The starting design was a 90-residue minibinder directed at a collagen-like protein from Flavobacteriaceae. All structures and binding changes described here were predicted by computation, not observed in experiments.

Target sequence: MKKIFTLLFMSVFALTSCSNDGPQGPPGPPGPQGPPGPGGGDAEIGTVIDLVGTFNAANDYSLLLDFNEENIEVFESDAVLVYMKTGEDGTADGAPVEVFRMLPQTYYINGEALQYNFDFTFFDVLIFLDGTVDLASLDTDYTNDRVFRVVIVPAEFAETMDTLNIDAVLKSLDIQEMDIKKANF

Starting binder sequence: RKKEISDENKKEGIEILKKLGLLSEEEEKELKKIIEEKEYDAKFRAKIRKAVRERGVKLDAQTLAKAILYGFRLAVKDGKLVVVEEKEKN

The predicted pose of the binder on its target:
């Protein structure tokens, strides 16, 4: 936490440059905070939320994100993508680099299949365990405190993104990782 | 502004799925109990998806939710749950 010398866009720069009405013109790349950018003024192109939860018999080995309860506006024409955190790979700017993989993901444990899968509606996203493995016998590494990143975007927009690359998705949505909403289940 | 499925449409959804052979008597009881106890709409939605999935029927969860929300009829075609376009033929 610290600090963050990340110097997010030279935060100083953005503030000090706008002593008056701010610079005129399209801001385009990161940097000074001019007037609201044209073209990029579409409201929320998409929403990203991280879920942390534990699968057990009480929840039927599933985690449900209810859009109403999280105050997320979703339209019938939206699509949902779900990524699971599978590990960490090094550090950047003093923080671990998280590794995410798009669902579904299938693992084999002693010859039995375990799958993390999901489906969605305009009411919710359901993330669930499936497969041939006895779910009640799973090691807690598979069931406890699992982290998922849910991306909700217009379906047409998803067709133009590299959805296999979560970093590219976040960049396309202009979303900073530190600003991602989190929910616990 | 919140989206919710009416109790009438939930009950109709149960009857349709039961006629299609996609709910056991025990699952039907559980779903009716959710309605009677006014439990969360999300719990009803999750239970239905689990029941259909356990029977190996392919399910588009959004199509199912829209069908139940708007009162569309359902059928199983080629192992998949689909909406019947004949809105009604009463």
């Amino acid at each position: 936490m610290k600090k963050i010398f990340t110097l997010l866009f030279m935060s100083v720069f953005a503030l000090t440059s706008c002593s008056n009405d701010g610079p005129q013109g399209p801001p385009g790349p990161p940097g000074p905070q001019g007037p609201p950018g044209p073209g990029g003024g579409d409201a929320e192109i998409g929403t990203v939320i991280d879920l942390v939860g534990t699968f057990n018999a009480a929840n039927d080995y599933s985690l449900l994100l209810d859009f109403n309860e999280e105050n997320i506006e979703v339209f019938e024409s939206d699509a949902v993508l779900v990524y699971m955190k599978t590990g960490e790979d090094g550090t950047a700017d003093g923080a671990p680099v998280e590794v995410f993989r798009m669902l579904p993901q299938t693992y084999y444990i002693n010859g039995e299949a375990l799958q993390y899968n999901f489906d969605f509606t305009f009411f919710d996203v359901l993330i669930f365990l499936d497969g041939t493995v006895d779910l009640a016998s799973l090691d807690t590494d598979y069931t406890n405190d699992r982290v998922f990143r849910v991306v909700i975007v217009p379906a047409e927009f998803a067709e133009t993104m590299d959805t296999l690359n979560i970093d590219a998705v976040l960049k396309s949505l202009d979303i900073q990782e530190m600003d991602i909403k989190k929910a616990n289940f | 502004r919140k989206k919710e499925i009416s109790d009438e449409n939930k009950k109709e959804g149960i009857e349709i799925l039961k006629k299609l052979g996609l709910l056991s008597e025990e699952e039907e009881k559980e779903l009716k109990k959710i309605i009677e106890e006014k439990e969360y709409d999300a719990k009803f939605r999750a239970k239905i998806r689990k029941a259909v999935r356990e029977r190996g029927v392919k399910l588009d969860a959004q199509t199912l939710a829209k069908a139940i929300l708007y009162g569309f009829r359902l059928a199983v075609k080629d192992g998949k749950l689909v909406v019947v376009e004949e809105k009604e033929k009463n």

The binder rested mainly on its third and fourth helices. Helix 3 lay against the target's strands, forming salt bridges from Arg45 to target Asp66 and Asp124, from Arg49 to target Asp119 and Asp124, and from Lys47 to Asp60 in a target loop. Helix 4 and the binder's N-terminal segment gathered around the target loop bearing Phe122 and Phe123.

## Step 1: Arg45Met

In predicted binding, the Arg45Met variant far outperformed the starting design. Methionine gave up this helix 3 position's salt bridges to target Asp66 and Asp124 but stayed against Phe123. The binder shifted, bringing its Tyr40 onto target Asp66 and Glu69. A flexible nonpolar side chain may have suited the phenyl ring better, although the new seating could also have contributed. The variant became the current lead.

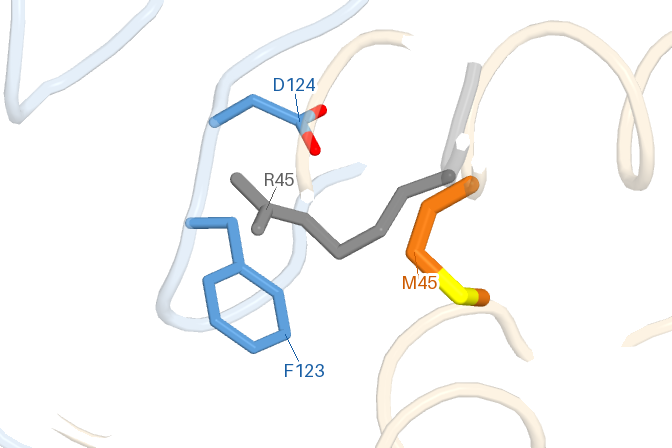
Arg45Met beside target Phe123 and Asp124, with the old side chain in gray, the new one in orange and target residues in blue. Throughout, dashed lines are the polar contacts of just the one model drawn; some don't hold up in repeat predictions, and the text doesn't count them.

## Step 2: Arg1Met

For the Arg1Met variant, predicted affinity fell sharply relative to the current lead. The N-terminal arginine had leaned on target Phe75, whereas methionine found no lasting partner and the binder sat differently. Loss of an attraction between the cation and the ring is one possible cause. Arg1 was kept.

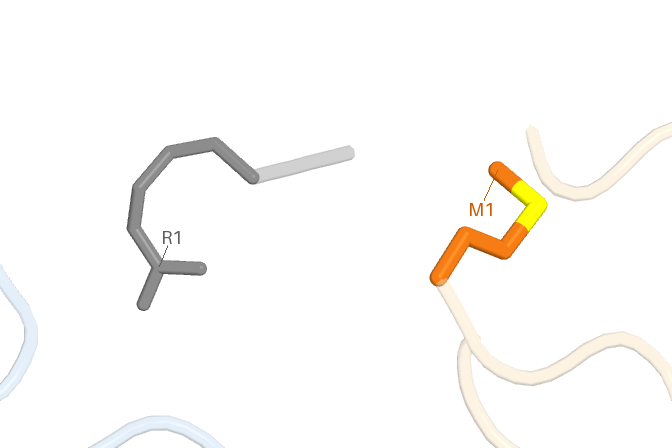
Arg1Met, with no target residue near enough to be drawn.

## Step 3: Arg53Gly

Were Arg53Gly adopted, the target would be held far more weakly, according to the prediction. From helix 3, arginine had paired with target Asp119 and lain against Phe128. Glycine can do neither and tends to destabilize helices, which may explain why the variant could not be placed reliably on the target. The replacement was discarded.

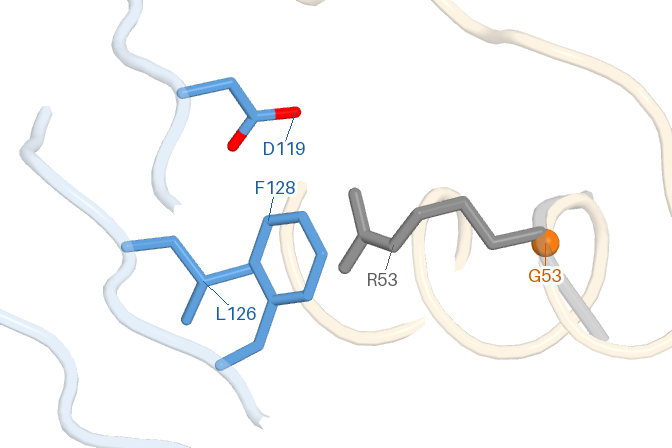
Arg53Gly overlaid on the current lead's pose, near target Asp119, Leu126 and Phe128.

## Step 4: Lys47Tyr

The binder was next modified through Lys47Tyr, and its computed affinity dropped steeply. Lysine had linked helix 3 to target Asp60 by a salt bridge, and with tyrosine no dependable arrangement of the complex emerged. A neutral ring was presumably a poor substitute for the positive charge, and Lys47 stayed.

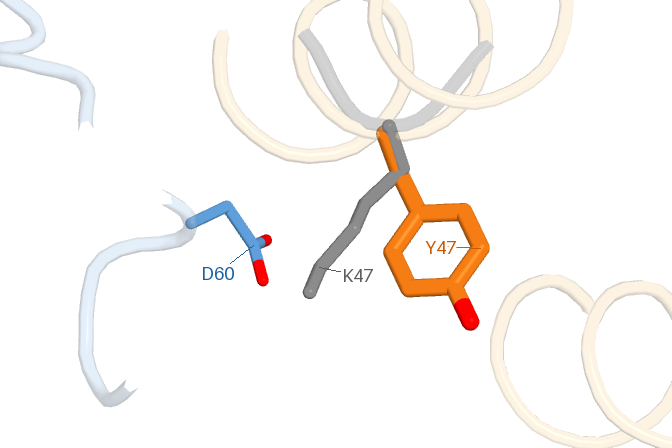
Lys47Tyr overlaid on the current lead's pose, beside target Asp60.

## Step 5: Asp41Asn

Following Asp41Asn, the binder was predicted to bind about as strongly as before. Both side chains touched target Phe123 from helix 3, despite a shift in pose, suggesting that this contact did not depend on charge. The current lead retained aspartate.

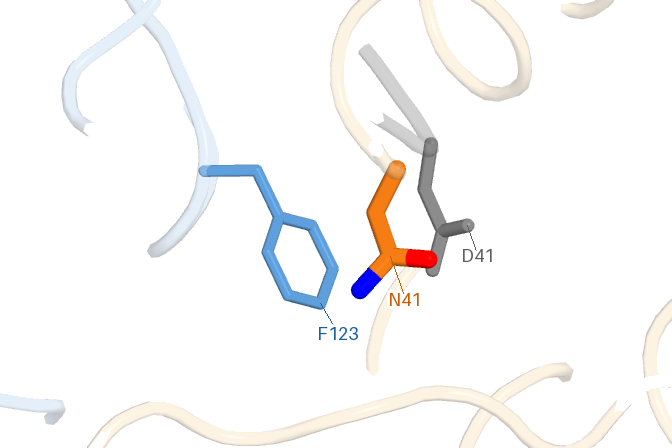
Asp41Asn beside target Phe123.

## Step 6: Phe72Glu

The Phe72Glu variant's modelled binding surpassed that of the current lead. The binder moved on the target, but neither the aromatic nor the acidic side chain made a persistent contact from this loop position, so the contacts leave the gain unexplained. Glu72 was carried forward alongside Met45.

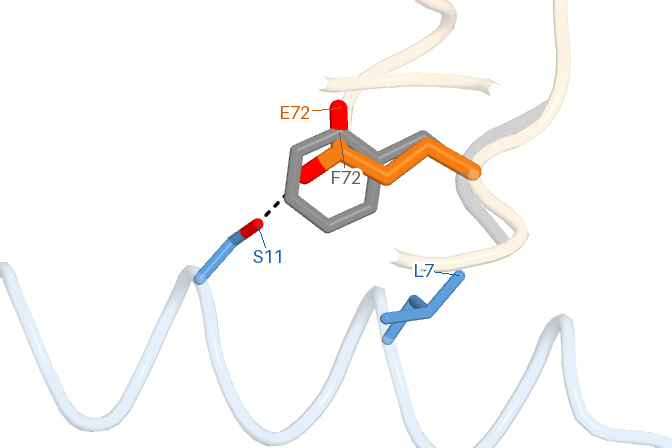
Phe72Glu, shown with target Leu7 and Ser11.

## Step 7: Arg49Tyr

For the Arg49Tyr variant, expected affinity fell far below that of the current lead. This helix 3 arginine had bridged target Asp119 and Asp124 while resting on Leu126, whereas the variant's placement was uncertain. Tyrosine offers nonpolar surface but cannot balance neighbouring carboxylates, probably the decisive loss. Arg49 remained.

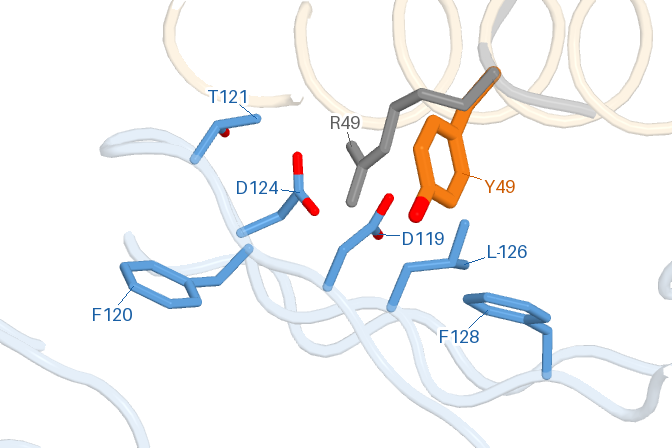
Arg49Tyr overlaid on the current lead's pose, among target residues including Asp119, Asp124 and Leu126.

## Step 8: Lys66Tyr

Adopting Lys66Tyr was predicted to loosen the hold on the target greatly. In the current lead, this helix 4 lysine lay along target Phe122, but the variant had no well-defined binding mode. A slender, positive side chain may have fitted near that ring and the acidic target Glu76 better than a rigid phenol. The replacement was set aside.

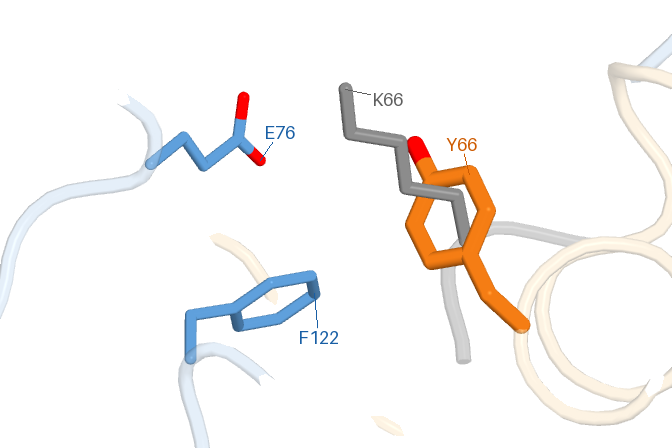
Lys66Tyr overlaid on the current lead's pose, near target Glu76 and Phe122.

## Step 9: Ala42Asn

When the binder was altered by Ala42Asn, its predicted affinity declined sharply. Alanine on helix 3 had nestled among target Leu64, Asp66, Phe123 and Asp124, and with asparagine the complex could not be modelled with confidence. The site probably lacked room for the larger, polar group. Alanine was retained.

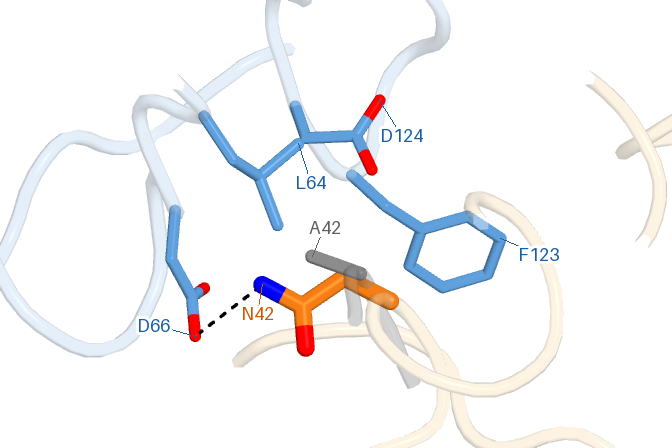
Ala42Asn among target Leu64, Asp66, Phe123 and Asp124.

## Step 10: Arg73Tyr

Following Arg73Tyr, computed binding was about as strong as before. Neither residue engaged the target consistently from this binder loop, in keeping with the indifference to charge and shape. The current lead was unchanged.

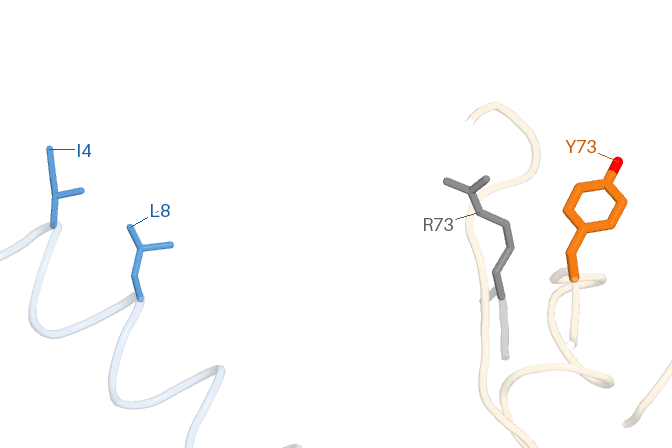
Arg73Tyr, shown with target Ile4 and Leu8.

## Step 11: Lys50Ile

The Lys50Ile variant outperformed the current lead in predicted binding. Lysine on helix 3 had touched target Asp60 without forming a salt bridge. Isoleucine kept that contact and also reached target Ser62, while a shift in pose brought binder Tyr40 against target Asn68. With no ion pair to sacrifice, a compact branched side chain plausibly covered this patch more closely. Ile50 joined Met45 and Glu72 in the current lead.

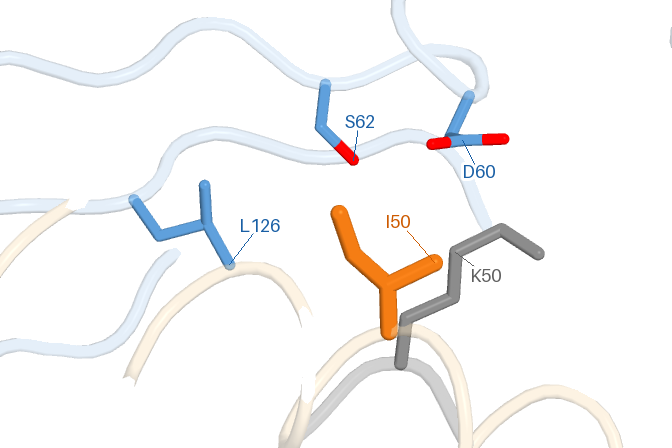
Lys50Ile beside target Asp60, Ser62 and Leu126.

## Step 12: Ala46Val

For the Ala46Val variant, modelled affinity fell relative to the current lead. Both residues met target Leu64 and Leu126, so the added bulk found no new partner, although binder Lys3 gained a contact with target Glu76. Valine may have crowded the leucines or suited helix 3 less well. Ala46 stayed.

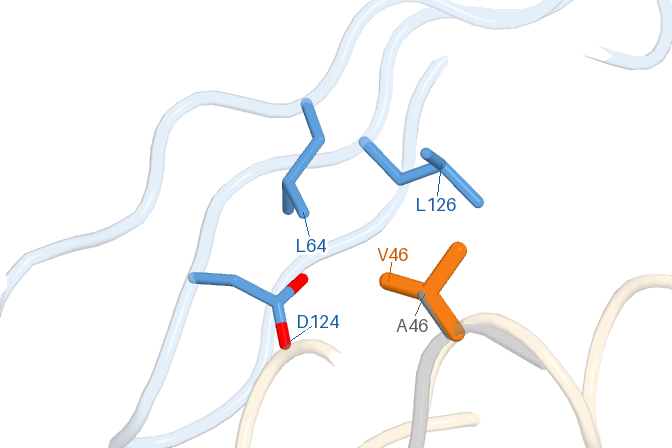
Ala46Val beside target Leu64, Asp124 and Leu126.

## Step 13: Ala42Tyr

With Ala42Tyr in place, the target was expected to be held much more weakly. Tyrosine preserved alanine's contacts with target Leu64, Asp66 and Asp124 but lost Phe123. The binder shifted, and its Tyr40 left target Asp66, Asn68 and Glu69. Together with the asparagine result, this suggested that helix 3 needed a small residue here to seat closely. The replacement was rejected.

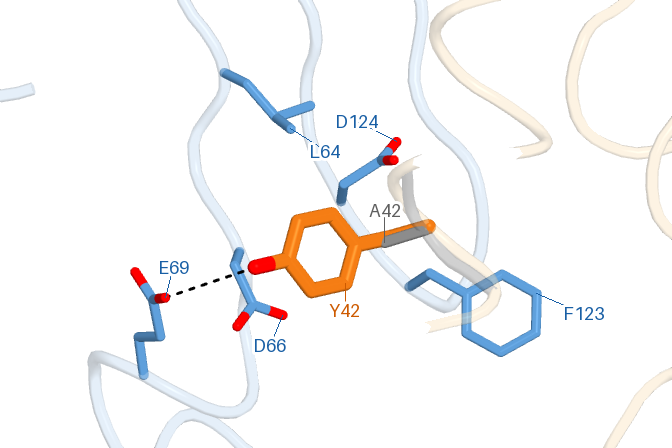
Ala42Tyr among target Leu64, Asp66, Glu69, Phe123 and Asp124.

## Step 14: Tyr40Ser

The binder was then modified through Tyr40Ser, and its predicted affinity held roughly steady. The loop tyrosine had spread across target Asp66, Asn68 and Glu69. Serine instead formed a hydrogen bond to Asp66, and binder Lys3 reached target Glu76, perhaps offsetting the lost packing. The current lead kept tyrosine.

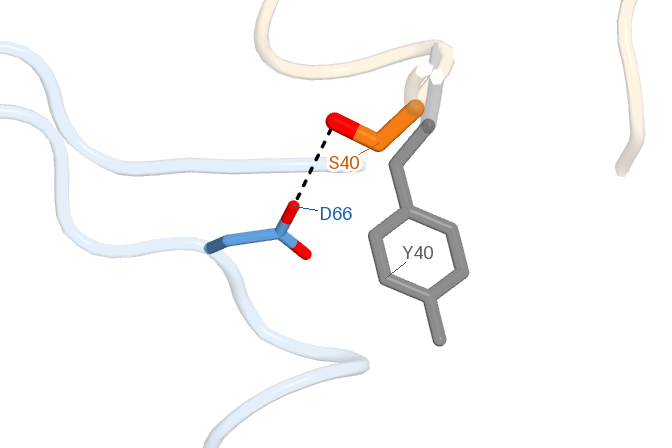
Tyr40Ser beside target Asp66.

## Step 15: Lys3Ser

Following Lys3Ser, the binder was computed to bind about as well as the current lead. Lysine in the N-terminal loop had only grazed target Phe123, so there was probably little to lose. Serine had no stable partner, and binder Glu4 met that ring as the pose adjusted. The replacement was not carried forward.

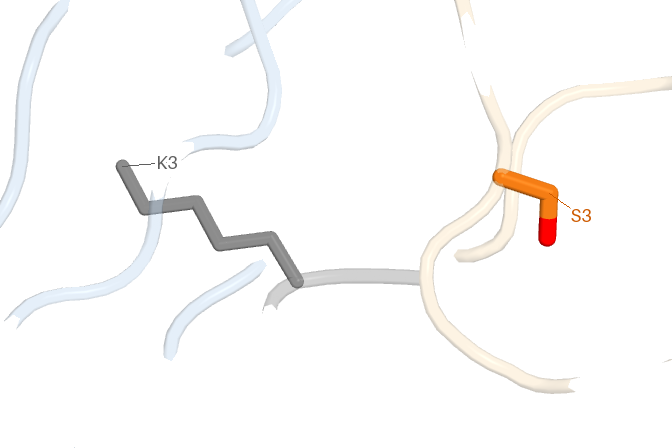
Lys3Ser, with no target residue close enough to appear.

## Step 16: Ala61Val

The Ala61Val variant greatly underperformed the current lead in predicted binding. Alanine on helix 4 had rested on target Asp119, and valine touched Thr121 as well. However, the binder moved, separating its Ile5 from target Phe123 and its Tyr40 from target Asn68 and Glu69. The extra bulk may have acted as a wedge, gaining a local contact at the expense of distant ones. Ala61 was kept.

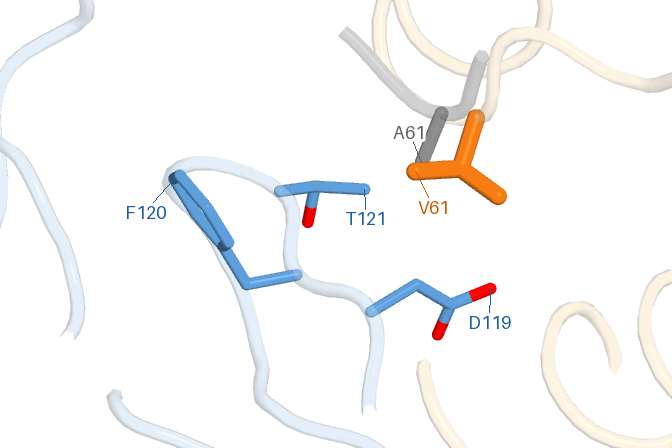
Ala61Val beside target Asp119, Phe120 and Thr121.

## The resulting design

The best design of the series was Arg45Met/Lys50Ile/Phe72Glu, with a confidently modelled interface and predicted binding far better than at the start.

Final binder sequence: RKKEISDENKKEGIEILKKLGLLSEEEEKELKKIIEEKEYDAKFMAKIRIAVRERGVKLDAQTLAKAILYGERLAVKDGKLVVVEEKEKN

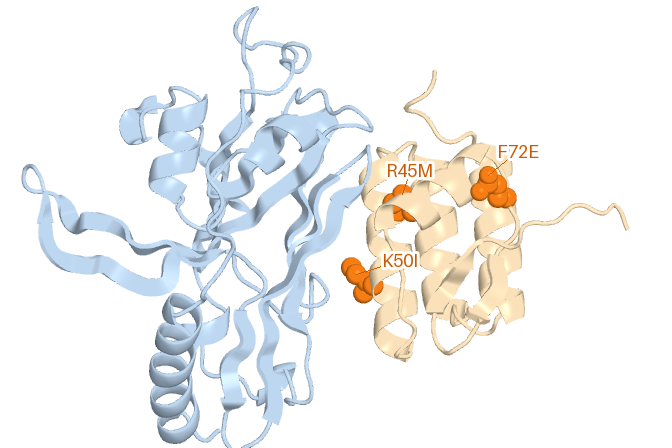
The final complex, with the target in pale blue, the binder in pale orange and the side chains changed by Arg45Met/Lys50Ile/Phe72Glu as orange spheres.

Against this acidic surface interspersed with nonpolar groups, the predictions favored positive side chains at particular points on helix 3: Lys47 for target Asp60, Arg49 for target Asp119 and Asp124, and Arg53 for target Asp119 and Phe128. They also favored keeping Lys66, near target Glu76 and Phe122, and the terminal Arg1. Nonpolar residues were preferred at binder position 45, against target Phe123, and at position 50, against target Asp60 and Ser62. Glutamate was favored at binder position 72 for no evident reason, while positions 3, 40, 41 and 73 each tolerated the one replacement tried.

Where the helices approached the target closely, at binder positions 42, 46 and 61, the predictions favored alanine over every larger residue tried. The chief changes they argued against were adding bulk at those sites and removing the positive side chains at positions 1, 47, 49, 53 and 66.